Client: The target is CTP--molybdopterin cytidylyltransferase from Gammaproteobacteria: MTTGAILLAAGFSRRFGSIKLNAVLSDGCTVFQHTSRLLSATVNEWVVVTRPALLDAGVLQRSGISQSQVVLCHDADMGMGHSLACGIRALPDHWDACLVCLADMPFIKSATLQQLQAMATPHRIIIPVFNQHRGHPICFGRDFFAELAHSQGDTGGRELIKRHADKVELVAVNDAGILQDIDTPEDLTAC

The starting nanobody, numbered sequentially along its chain, is: QVQLQESGGGLVQAGGSLRLSCAASGTIYSIHSMGWYRQAPGKEREFVATIGRDGNAGYADSVKGRFTISRDNAKNTVYLQMNSLKPEDTAVYYCAVLFVDDEIKEYWGQGTQVTVSS

Folding the sequences together gives this model.
């Protein structure tokens, strides 16, 4: 049973006023570095989906990511669904499940990723819940990879989840970070 | 409304065993995951074990091979069999249950103390 991760790092935020993944958190790491270090410590195999403009802006610098982990998505500006589809099409054949992680969510605990990986199955969609709200990352079993490979728009798999509601397993986690993204400069001090 | 009743905690010597139970009662629709968490004094609450509707189970690394989670869907009850207990397992153990009807409803037990003496 192999569970890997896709780190979606191809989005911009106009409300932030700059490249938010390069913004520095209280621990001295960029938003991207913090999230990538969490994955490196908790997930054995993972890839990062980004686009040329963010790569040129140095988002991945000093993160210890090898070139073999980088998936370039040229149509990522068409929405999160396109970024996810790019990542899914690039996965190794031996993955049985995939955590879909967002690079702008640096506050997720390592224990949450461990718990989601432990629940992973090829046949279910595992969604963490905190304070009655669904959050991220979402773990998709391999049964859903073919459909995810055709994802479009901004939904990031939301329509697929609706179609397969009977395959969803909700998991309680003690982690508010599953709901917390960086969208404005004020969010940098929320940790 | 749903109520959770935890039982089975207590004092045990290192190497011993305990079995925790958590029964959910009240108006219950679709139960998703059920699980156990623990909190030692001065520490954060940590994941111990989780079990899904199909019996797929996950464990924290610190308890793998020693603890077994199970559920009885007819009784809406989750169990934690804790074998080969260590002083480091001393904590308050909480069960958590997710129900889904029109909304997500998340319930946590009051906790049961487990104390493992050396």
């Amino acid at each position: 049973m192999t569970t890997g991760a896709i780190l979606l790092a191809a989005g911009f935020s106009r409300r932030f006023g700059s490249i938010k993944l390069n913004a520095v958190l209280s621990d001295g790491c960029t938003v991207f570095q913090h999230t990538s270090r969490l994955l490196s410590a908790t997930v054995n195999e993972w890839v990062v989906v980004t686009r040329p403009a963010l790569l040129d802006a140095g988002v991945l610098q000093r993160s210890g990511i090898s070139q073999s982990q980088v998936v370039l998505c040229h149509d990522a500006d068409m929405g999160m669904g396109h970024s996810l589809a790019c990542g899914i099409r690039a996965l190794p054949d031996h993955w049985d499940a995939c955590l879909v992680c967002l690079a702008d969510m640096p506050f997720i605990k390592s224990a949450t990723l461990q718990q989601l990986q432990a629940m992973a199955t090829p046949h279910r969609i595992i969604i963490p819940v905190f304070n009655q709200h669904r959050g991220h990352p979402i773990c998709f079993g391999r049964d859903f990879f073919a459909e995810l490979a055709h994802s479009q728009g901004d939904t990031g798999g939301r329509e697929l989840i609706k179609r397969h509601a009977d395959k969803v397993e909700l998991v309680a986690v003690n982690d508010a970070g599953i709901l917390q993204d960086i969208d404005t400069p004020e969010d940098l001090t929320a940790c | 409304q749903v109520q959770l009743q935890e039982s089975g905690g207590g004092l045990v010597q290192a190497g011993g065993s305990l079995r925790l139970s958590c029964a959910a009662s009240g108006t219950i629709y679709s139960i998703h995951s059920m699980g156990w968490y623990r909190q030692a004094p001065g520490k954060e609450r940590e994941f111990v074990a989780t079990i899904g509707r199909d019996g797929n189970a996950g464990y924290a690394d610190s308890v793998k091979g020693r603890f077994t989670i199970s559920r009885d869907n007819a009784k809406n009850t989750v169990y934690l069999q804790m074998n080969s207990l260590k002083p480091e397992d001393t904590a308050v153990y909480y069960c958590a249950v997710l129900f889904v009807d029109d909304e997500i409803k998340e319930y946590w037990g009051q906790g049961t103390q487990v104390t493992v003496s050396s």

Consultant: All structures and binding effects here are predicted by computation, not measured in a laboratory.

Client: What does E106R do?

Consultant: It scores far below the starting design. Glu106, in the binder's CDR3, hydrogen-bonds to the backbone of target loop residues Asn131 and Gln132. Arginine reaches Ala172 and Asn174 instead, and binder Ser33 and Tyr37 also lose contacts. The loop probably suits a carboxylate, which can accept hydrogen bonds from backbone amides as arginine cannot.

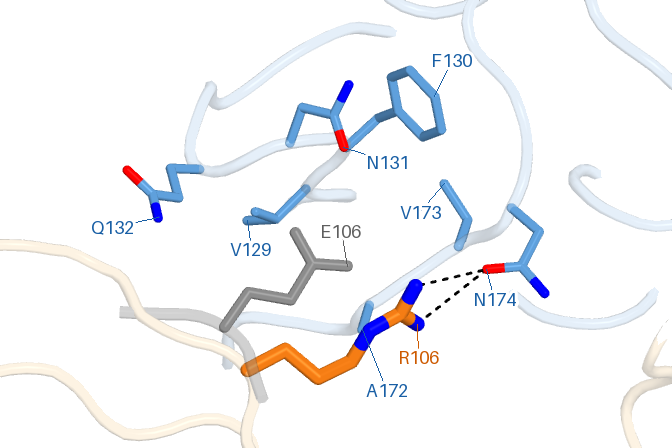
E106R is shown near target Asn131, Gln132, Ala172 and Asn174, with the old side chain gray, the new one orange and the target's residues blue. Throughout, dashed lines are the polar contacts of just the one model drawn; the discussion ignores those that don't recur across predictions.

Client: How about N56F + F99E?

Consultant: The pair scores above the start and becomes the running best. In CDR2, Asn56 hydrogen-bonds to the backbone of target Met119 and rests against Thr121, whereas phenylalanine lays its ring against both. Position 99, in CDR3, has no lasting target contact with either side chain. Binder Tyr37 gains packing on target Ala172, though a few hydrogen bonds disappear elsewhere. The ring's nonpolar contact may help, but neither mutation can take the credit alone.

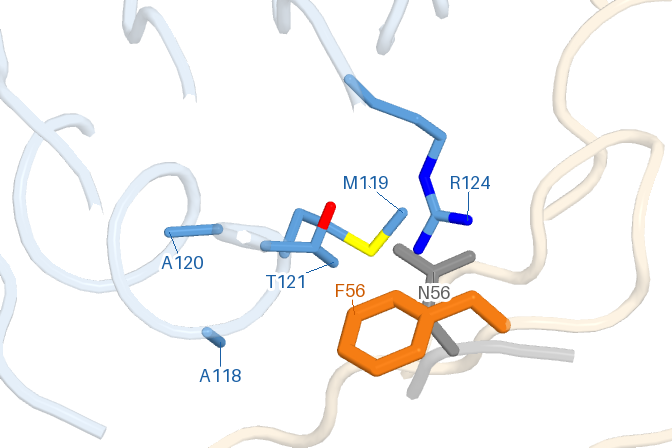
N56F is shown beside target Met119, Thr121 and Arg124.

Client: And S33T?

Consultant: It scores level with the running best and is not kept. Serine and threonine at this CDR1 position both hydrogen-bond to the backbone of target Leu170. The hydroxyl is preserved, and the extra methyl seems to fit without adding anything here.

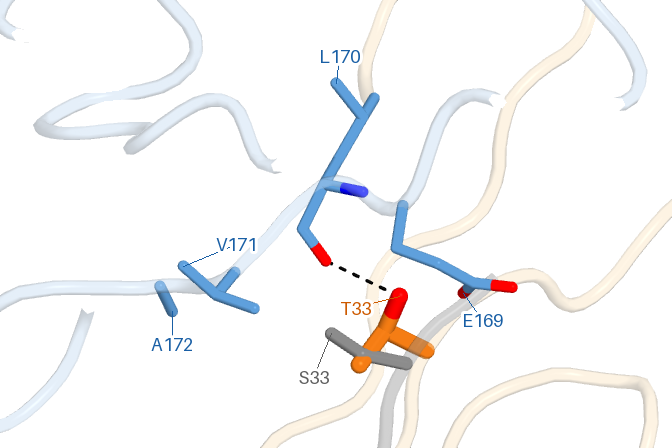
S33T is shown with target Glu169, Leu170 and Val171.

Client: What happens with G52L + A57G?

Consultant: The design scores about the same as the running best, so both CDR2 mutations are dropped. Gly52 only grazes target Glu169, while leucine packs against it and Met119. Ala57 brushes target Ala118 and Met119, and glycine loses that touch. The effects may cancel, or both may be small.

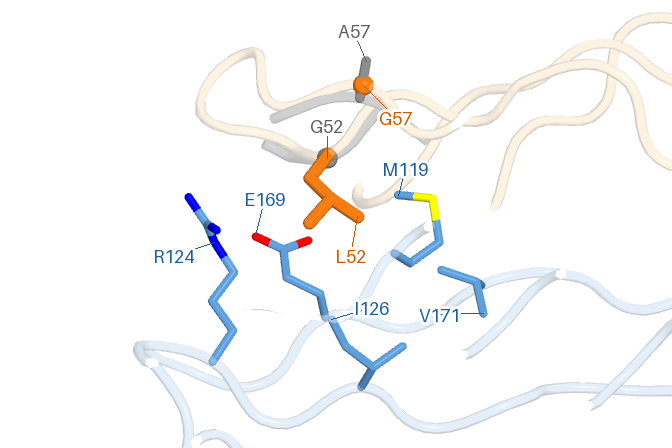
G52L + A57G is shown near target Met119 and Glu169.

Client: What about G58V?

Consultant: That scores far below the running best. Gly58, in CDR2, lies just within reach of Ala118 and Met119 on a target helix. With valine, no reliable binding arrangement is predicted, so there are no new contacts to interpret. A branched side chain may crowd the helix or strain the binder's backbone.

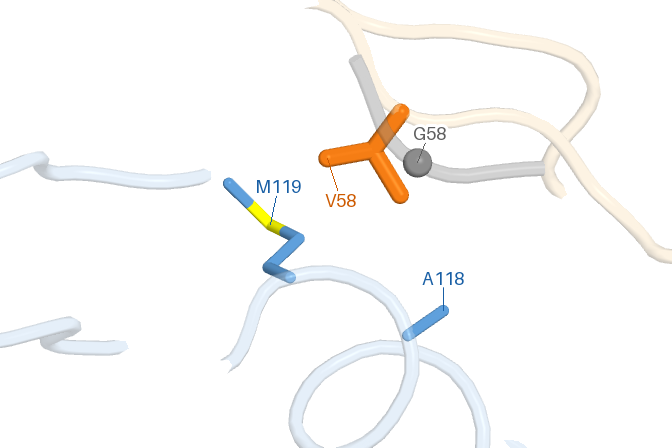
G58V is shown with target Ala118 and Met119.

Client: How does S33D fare?

Consultant: It lands far below the running best. Aspartate keeps serine's hydrogen bond to the target Leu170 backbone but puts a negative charge near target Glu169. The binder shifts, and its Tyr37, Phe56 and Leu98 lose contacts, although Phe47 and Phe56 make new ones. Repulsion is a likely cause, since neutral threonine is tolerated.

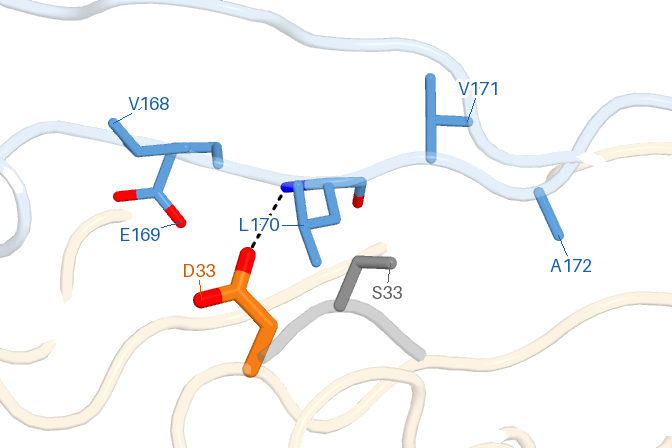
S33D is shown beside target Glu169 and Leu170.

Client: What is the result of E106S?

Consultant: The score falls far below the running best. Serine gives up glutamate's hydrogen bonds to the target backbone at Asn131 and Gln132 and finds no stable replacement. Binder Tyr37 and Arg45 also lose contacts, with target Ala172 and Asn174 respectively. Taken with the arginine result, this suggests the position needs both reach and a hydrogen-bond acceptor.

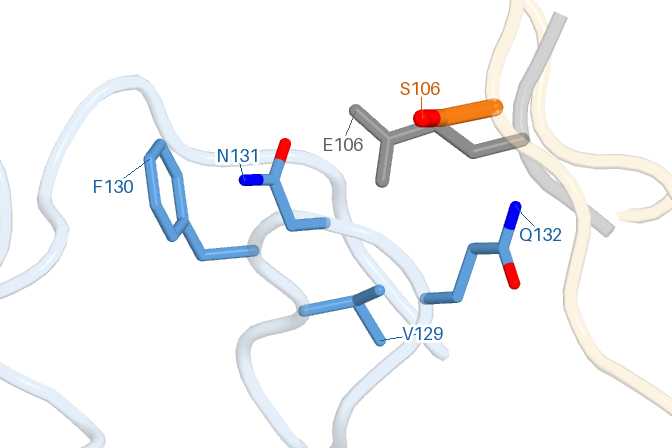
E106S is shown with target Asn131 and Gln132.

Client: And S33H + D54S?

Consultant: Together they score far below the running best. Histidine at 33 packs along target Leu170, Val171 and Ala172 but loses the hydrogen bond to the backbone. In CDR2, Asp54 forms a salt bridge with target Arg124, which serine replaces with hydrogen bonds to Arg124 and Glu169. Binder Tyr37, Arg45 and Thr50 lose contacts too. Either mutation could be responsible.

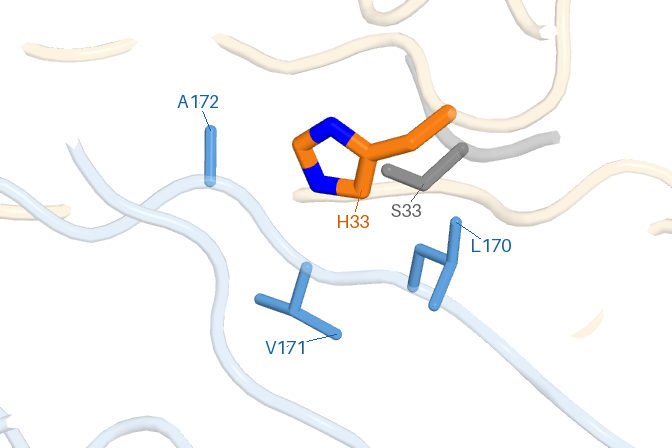
S33H is shown against target Leu170, Val171 and Ala172.

Client: What does F56I give?

Consultant: A design that scores below the running best. Phenylalanine covers target Met119 and Thr121, but isoleucine only skims Met119. Binder His32 regains a hydrogen bond to the target Leu170 backbone, evidently too little to compensate. Being hydrophobic does not seem to be enough at 56.

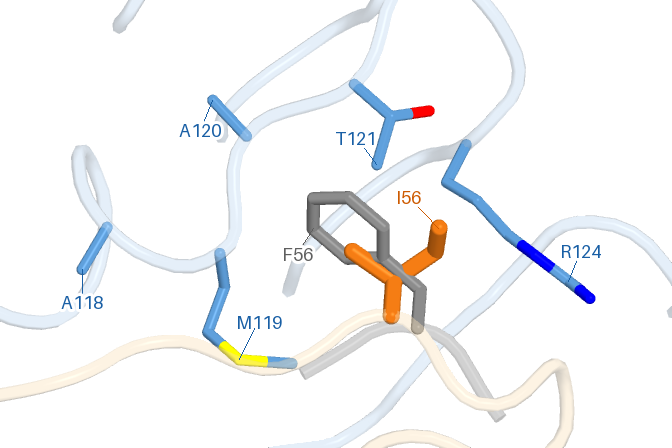
F56I is shown near target Met119 and Thr121.

Client: How about F56N + L98F?

Consultant: This combination scores far below the running best. Asparagine at 56 touches target Thr121 and Arg124 but leaves Met119. In CDR3, phenylalanine at 98 meets the same target residues as leucine: Val129, Leu170, Val171 and Ala172. Binder Trp108 gains a contact, while Tyr37, Arg45 and Ile104 each lose one. The larger ring may disturb the fit on this nonpolar patch, but its effect cannot be separated from the change at 56.

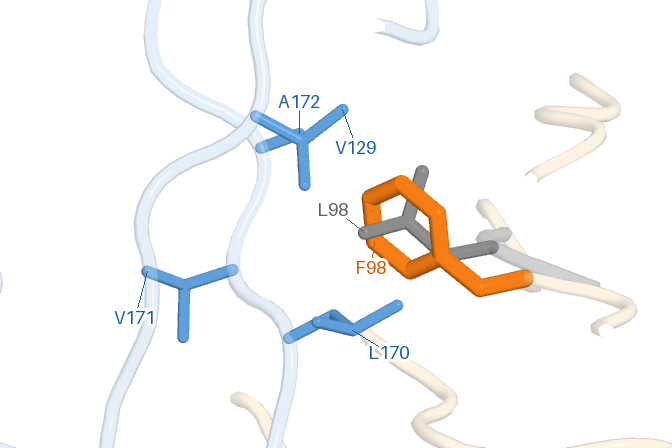
L98F is shown against target Val129, Leu170, Val171 and Ala172.

Client: And F56M?

Consultant: Methionine scores far below the running best. It retains phenylalanine's packing on target Thr121 but none on Met119. As with isoleucine, the drop accompanies reduced contact with Met119, which suggests that engaging this residue matters.

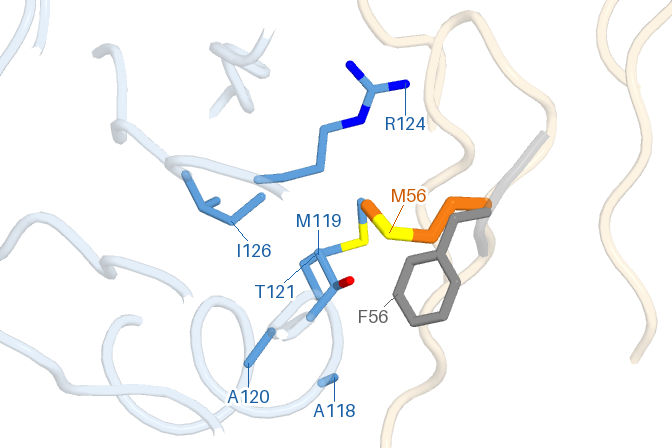
F56M is shown with target Met119 and Thr121.

Client: What happens with G52R?

Consultant: It comes in far below the running best. Where glycine hardly meets target Glu169, arginine forms a salt bridge with it, but also brings positive charge close to target Arg124. Binder His32 and Glu106 gain contacts, while Ser33 loses its hydrogen bond and Leu98 leaves target Val129. Leucine is tolerated here alongside A57G, so charge is a likelier problem than bulk alone.

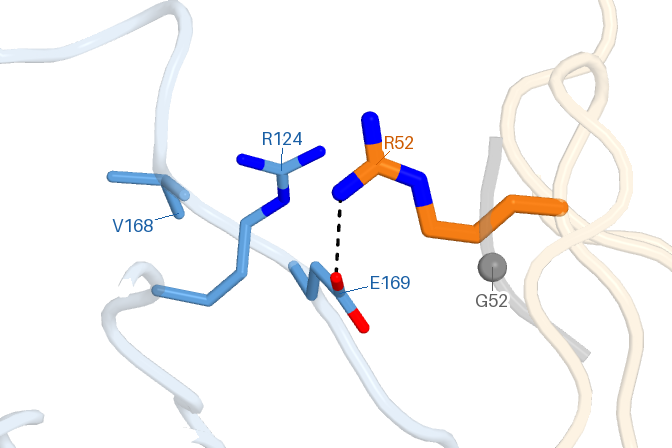
G52R is shown near target Arg124 and Glu169.

Client: What about D54Y?

Consultant: The design scores far below the running best. Aspartate's salt bridge with target Arg124 is gone, and tyrosine makes only glancing contact with Arg124 and Asp166. A large neutral ring apparently cannot replace that charge pairing.

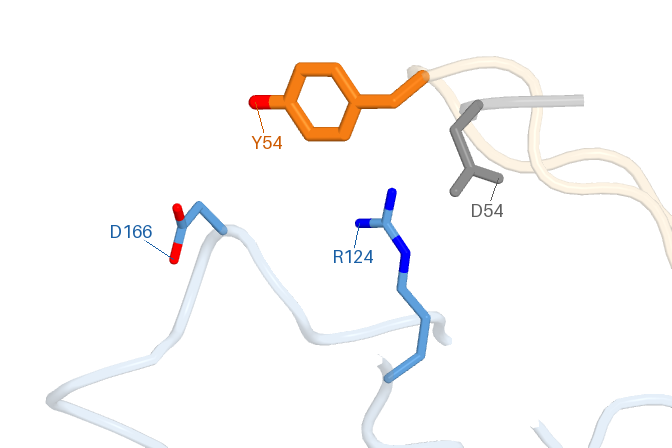
D54Y is shown with target Arg124 and Asp166.

Client: And R53M?

Consultant: That scores below the running best. Arg53, in CDR2, forms a salt bridge with target Glu169 and hydrogen-bonds to it and to the Val168 backbone. Methionine holds no consistent contact, and binder Arg45 loses its bond to target Asn174. A nonpolar side chain probably has little to offer this polar spot.

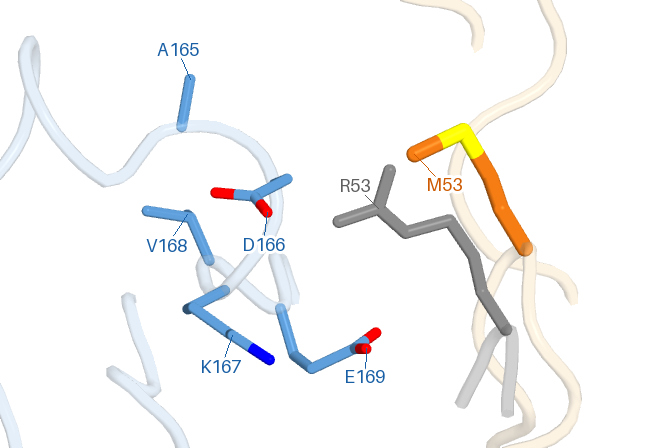
R53M is shown near target Val168 and Glu169.

Client: How does H32N do?

Consultant: It scores above the running best and takes its place, carrying N56F + F99E along. His32, in CDR1, only packs against target Leu170. Asparagine keeps that packing and adds hydrogen bonds to the backbone of Val168 and Leu170. Its small amide can both donate and accept, which plausibly suits the exposed edge of this target strand.

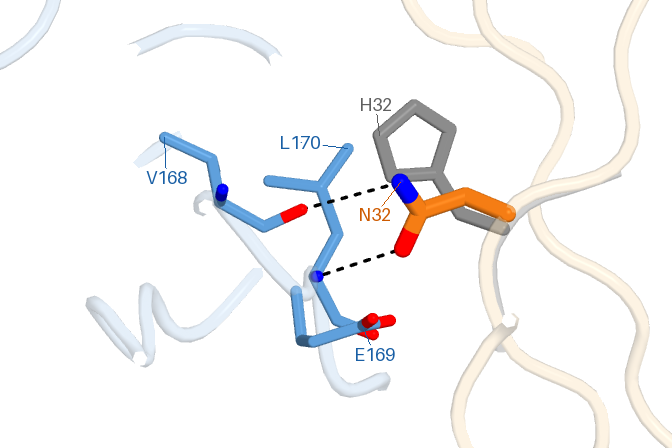
H32N is shown beside target Val168, Glu169 and Leu170.

Client: What about N32H + Y59R + I104Y?

Consultant: The three together score far below the running best. Histidine at 32 forfeits asparagine's bonds to the target backbone. Position 59, in CDR2, only brushes target Ala118 with either side chain. In CDR3, Ile104 packs on target Val129, Gln132, Arg134 and Leu170, and tyrosine adds His133 and a hydrogen bond to Arg134. Binder Tyr37, Arg45 and Arg53 lose contacts. Undoing H32N probably costs something, but the other mutations' shares are unknown.

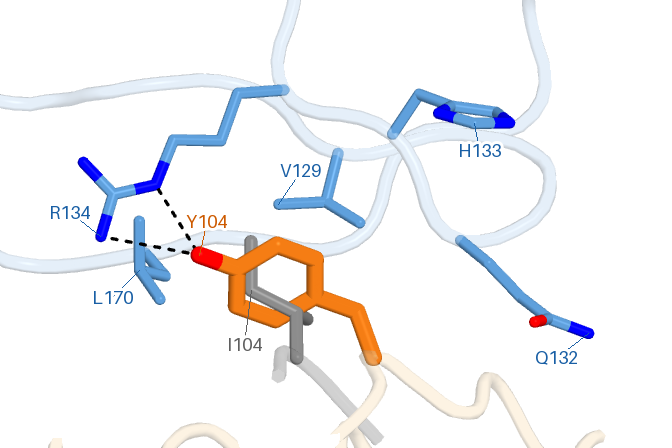
I104Y is shown among target Val129, Gln132, His133, Arg134 and Leu170.

Client: And R53N + D54N?

Consultant: This design falls far below the running best. Asparagine at 53 scarcely reaches target Glu169, losing arginine's salt bridge and hydrogen bonds. Asparagine at 54 still rests on target Arg124, but without a salt bridge. Removing aspartate's charge near Glu169 does not appear to offset the loss of both ion pairs.

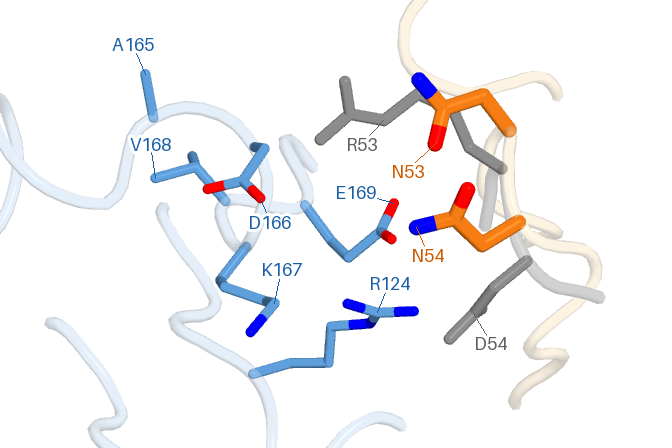
R53N + D54N is shown near target Arg124, Val168 and Glu169.

Client: What does S33T + F56N + I104V do?

Consultant: It scores above the running best, and all three mutations are kept. Threonine at 33 retains the bond to the target Leu170 backbone and adds packing on Glu169 and Leu170. Asparagine at 56 trades the ring's packing for hydrogen bonds to target Glu169 and the Met119 backbone, while still touching Thr121. Valine at 104 stays on target Val129, Arg134 and Leu170 but releases Gln132.

Binder Arg53 loses its bonds to target Val168 and Glu169, so these are dispensable here, perhaps because Thr33 and Asn56 now engage Glu169. No single mutation can be credited, as S33T alone makes no difference in an earlier design and F56N also appears in one that scores poorly.

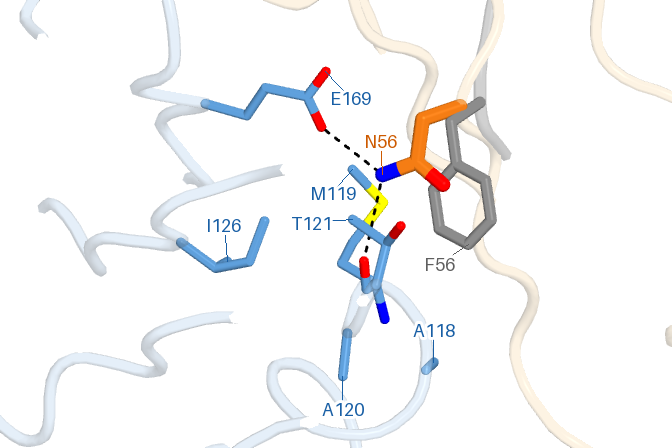
F56N is shown with target Met119, Thr121 and Glu169.

Client: Which design is best overall?

Consultant: That one. It scores far above the start, with a confidently predicted interface. Position 56 is back to asparagine, so the net mutations are H32N + S33T + F99E + I104V.

Its sequence is: QVQLQESGGGLVQAGGSLRLSCAASGTIYSINTMGWYRQAPGKEREFVATIGRDGNAGYADSVKGRFTISRDNAKNTVYLQMNSLKPEDTAVYYCAVLEVDDEVKEYWGQGTQVTVSS

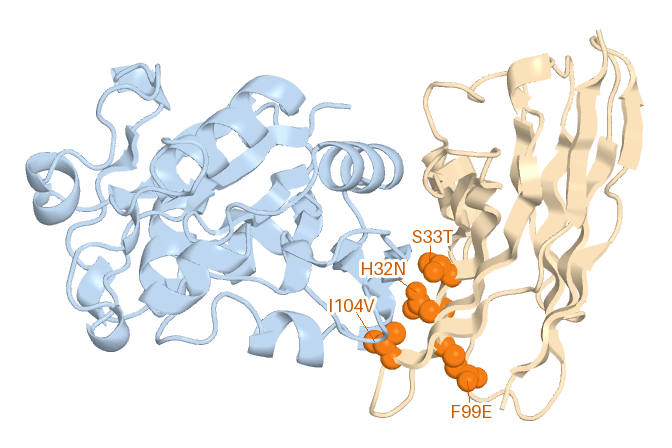
The whole final complex is shown with the target pale blue, the binder pale orange and the side chains that differ from the start as orange spheres.

Client: So what does this target want from a binder?

Consultant: The predictions favor small, neutral hydrogen-bonding side chains along the target strand from Val168 to Leu170: asparagine at binder position 32, and serine or threonine at 33. Beside them, binder Leu98, Val100 and valine or isoleucine at 104 cover the nonpolar patch around target Val129 and Leu170.

They also favor two acidic anchors, binder Asp54 against target Arg124 and binder Glu106 against the backbone of Asn131 and Gln132. Position 56 does best when it engages target Met119, through phenylalanine's packing or asparagine's hydrogen bond. The binder's framework contributes too, with Tyr37 on target Gln115 and Ala172, Phe47 on the helix and Glu44 paired with Lys109, though none of these three is varied.

The predictions argue against aspartate at 33, arginine at 52, methionine at 53, isoleucine or methionine at 56, valine in place of Gly58, and giving up either acidic anchor. With target Arg124 and Glu169 so close together, a charge added to pair with one risks repelling the other.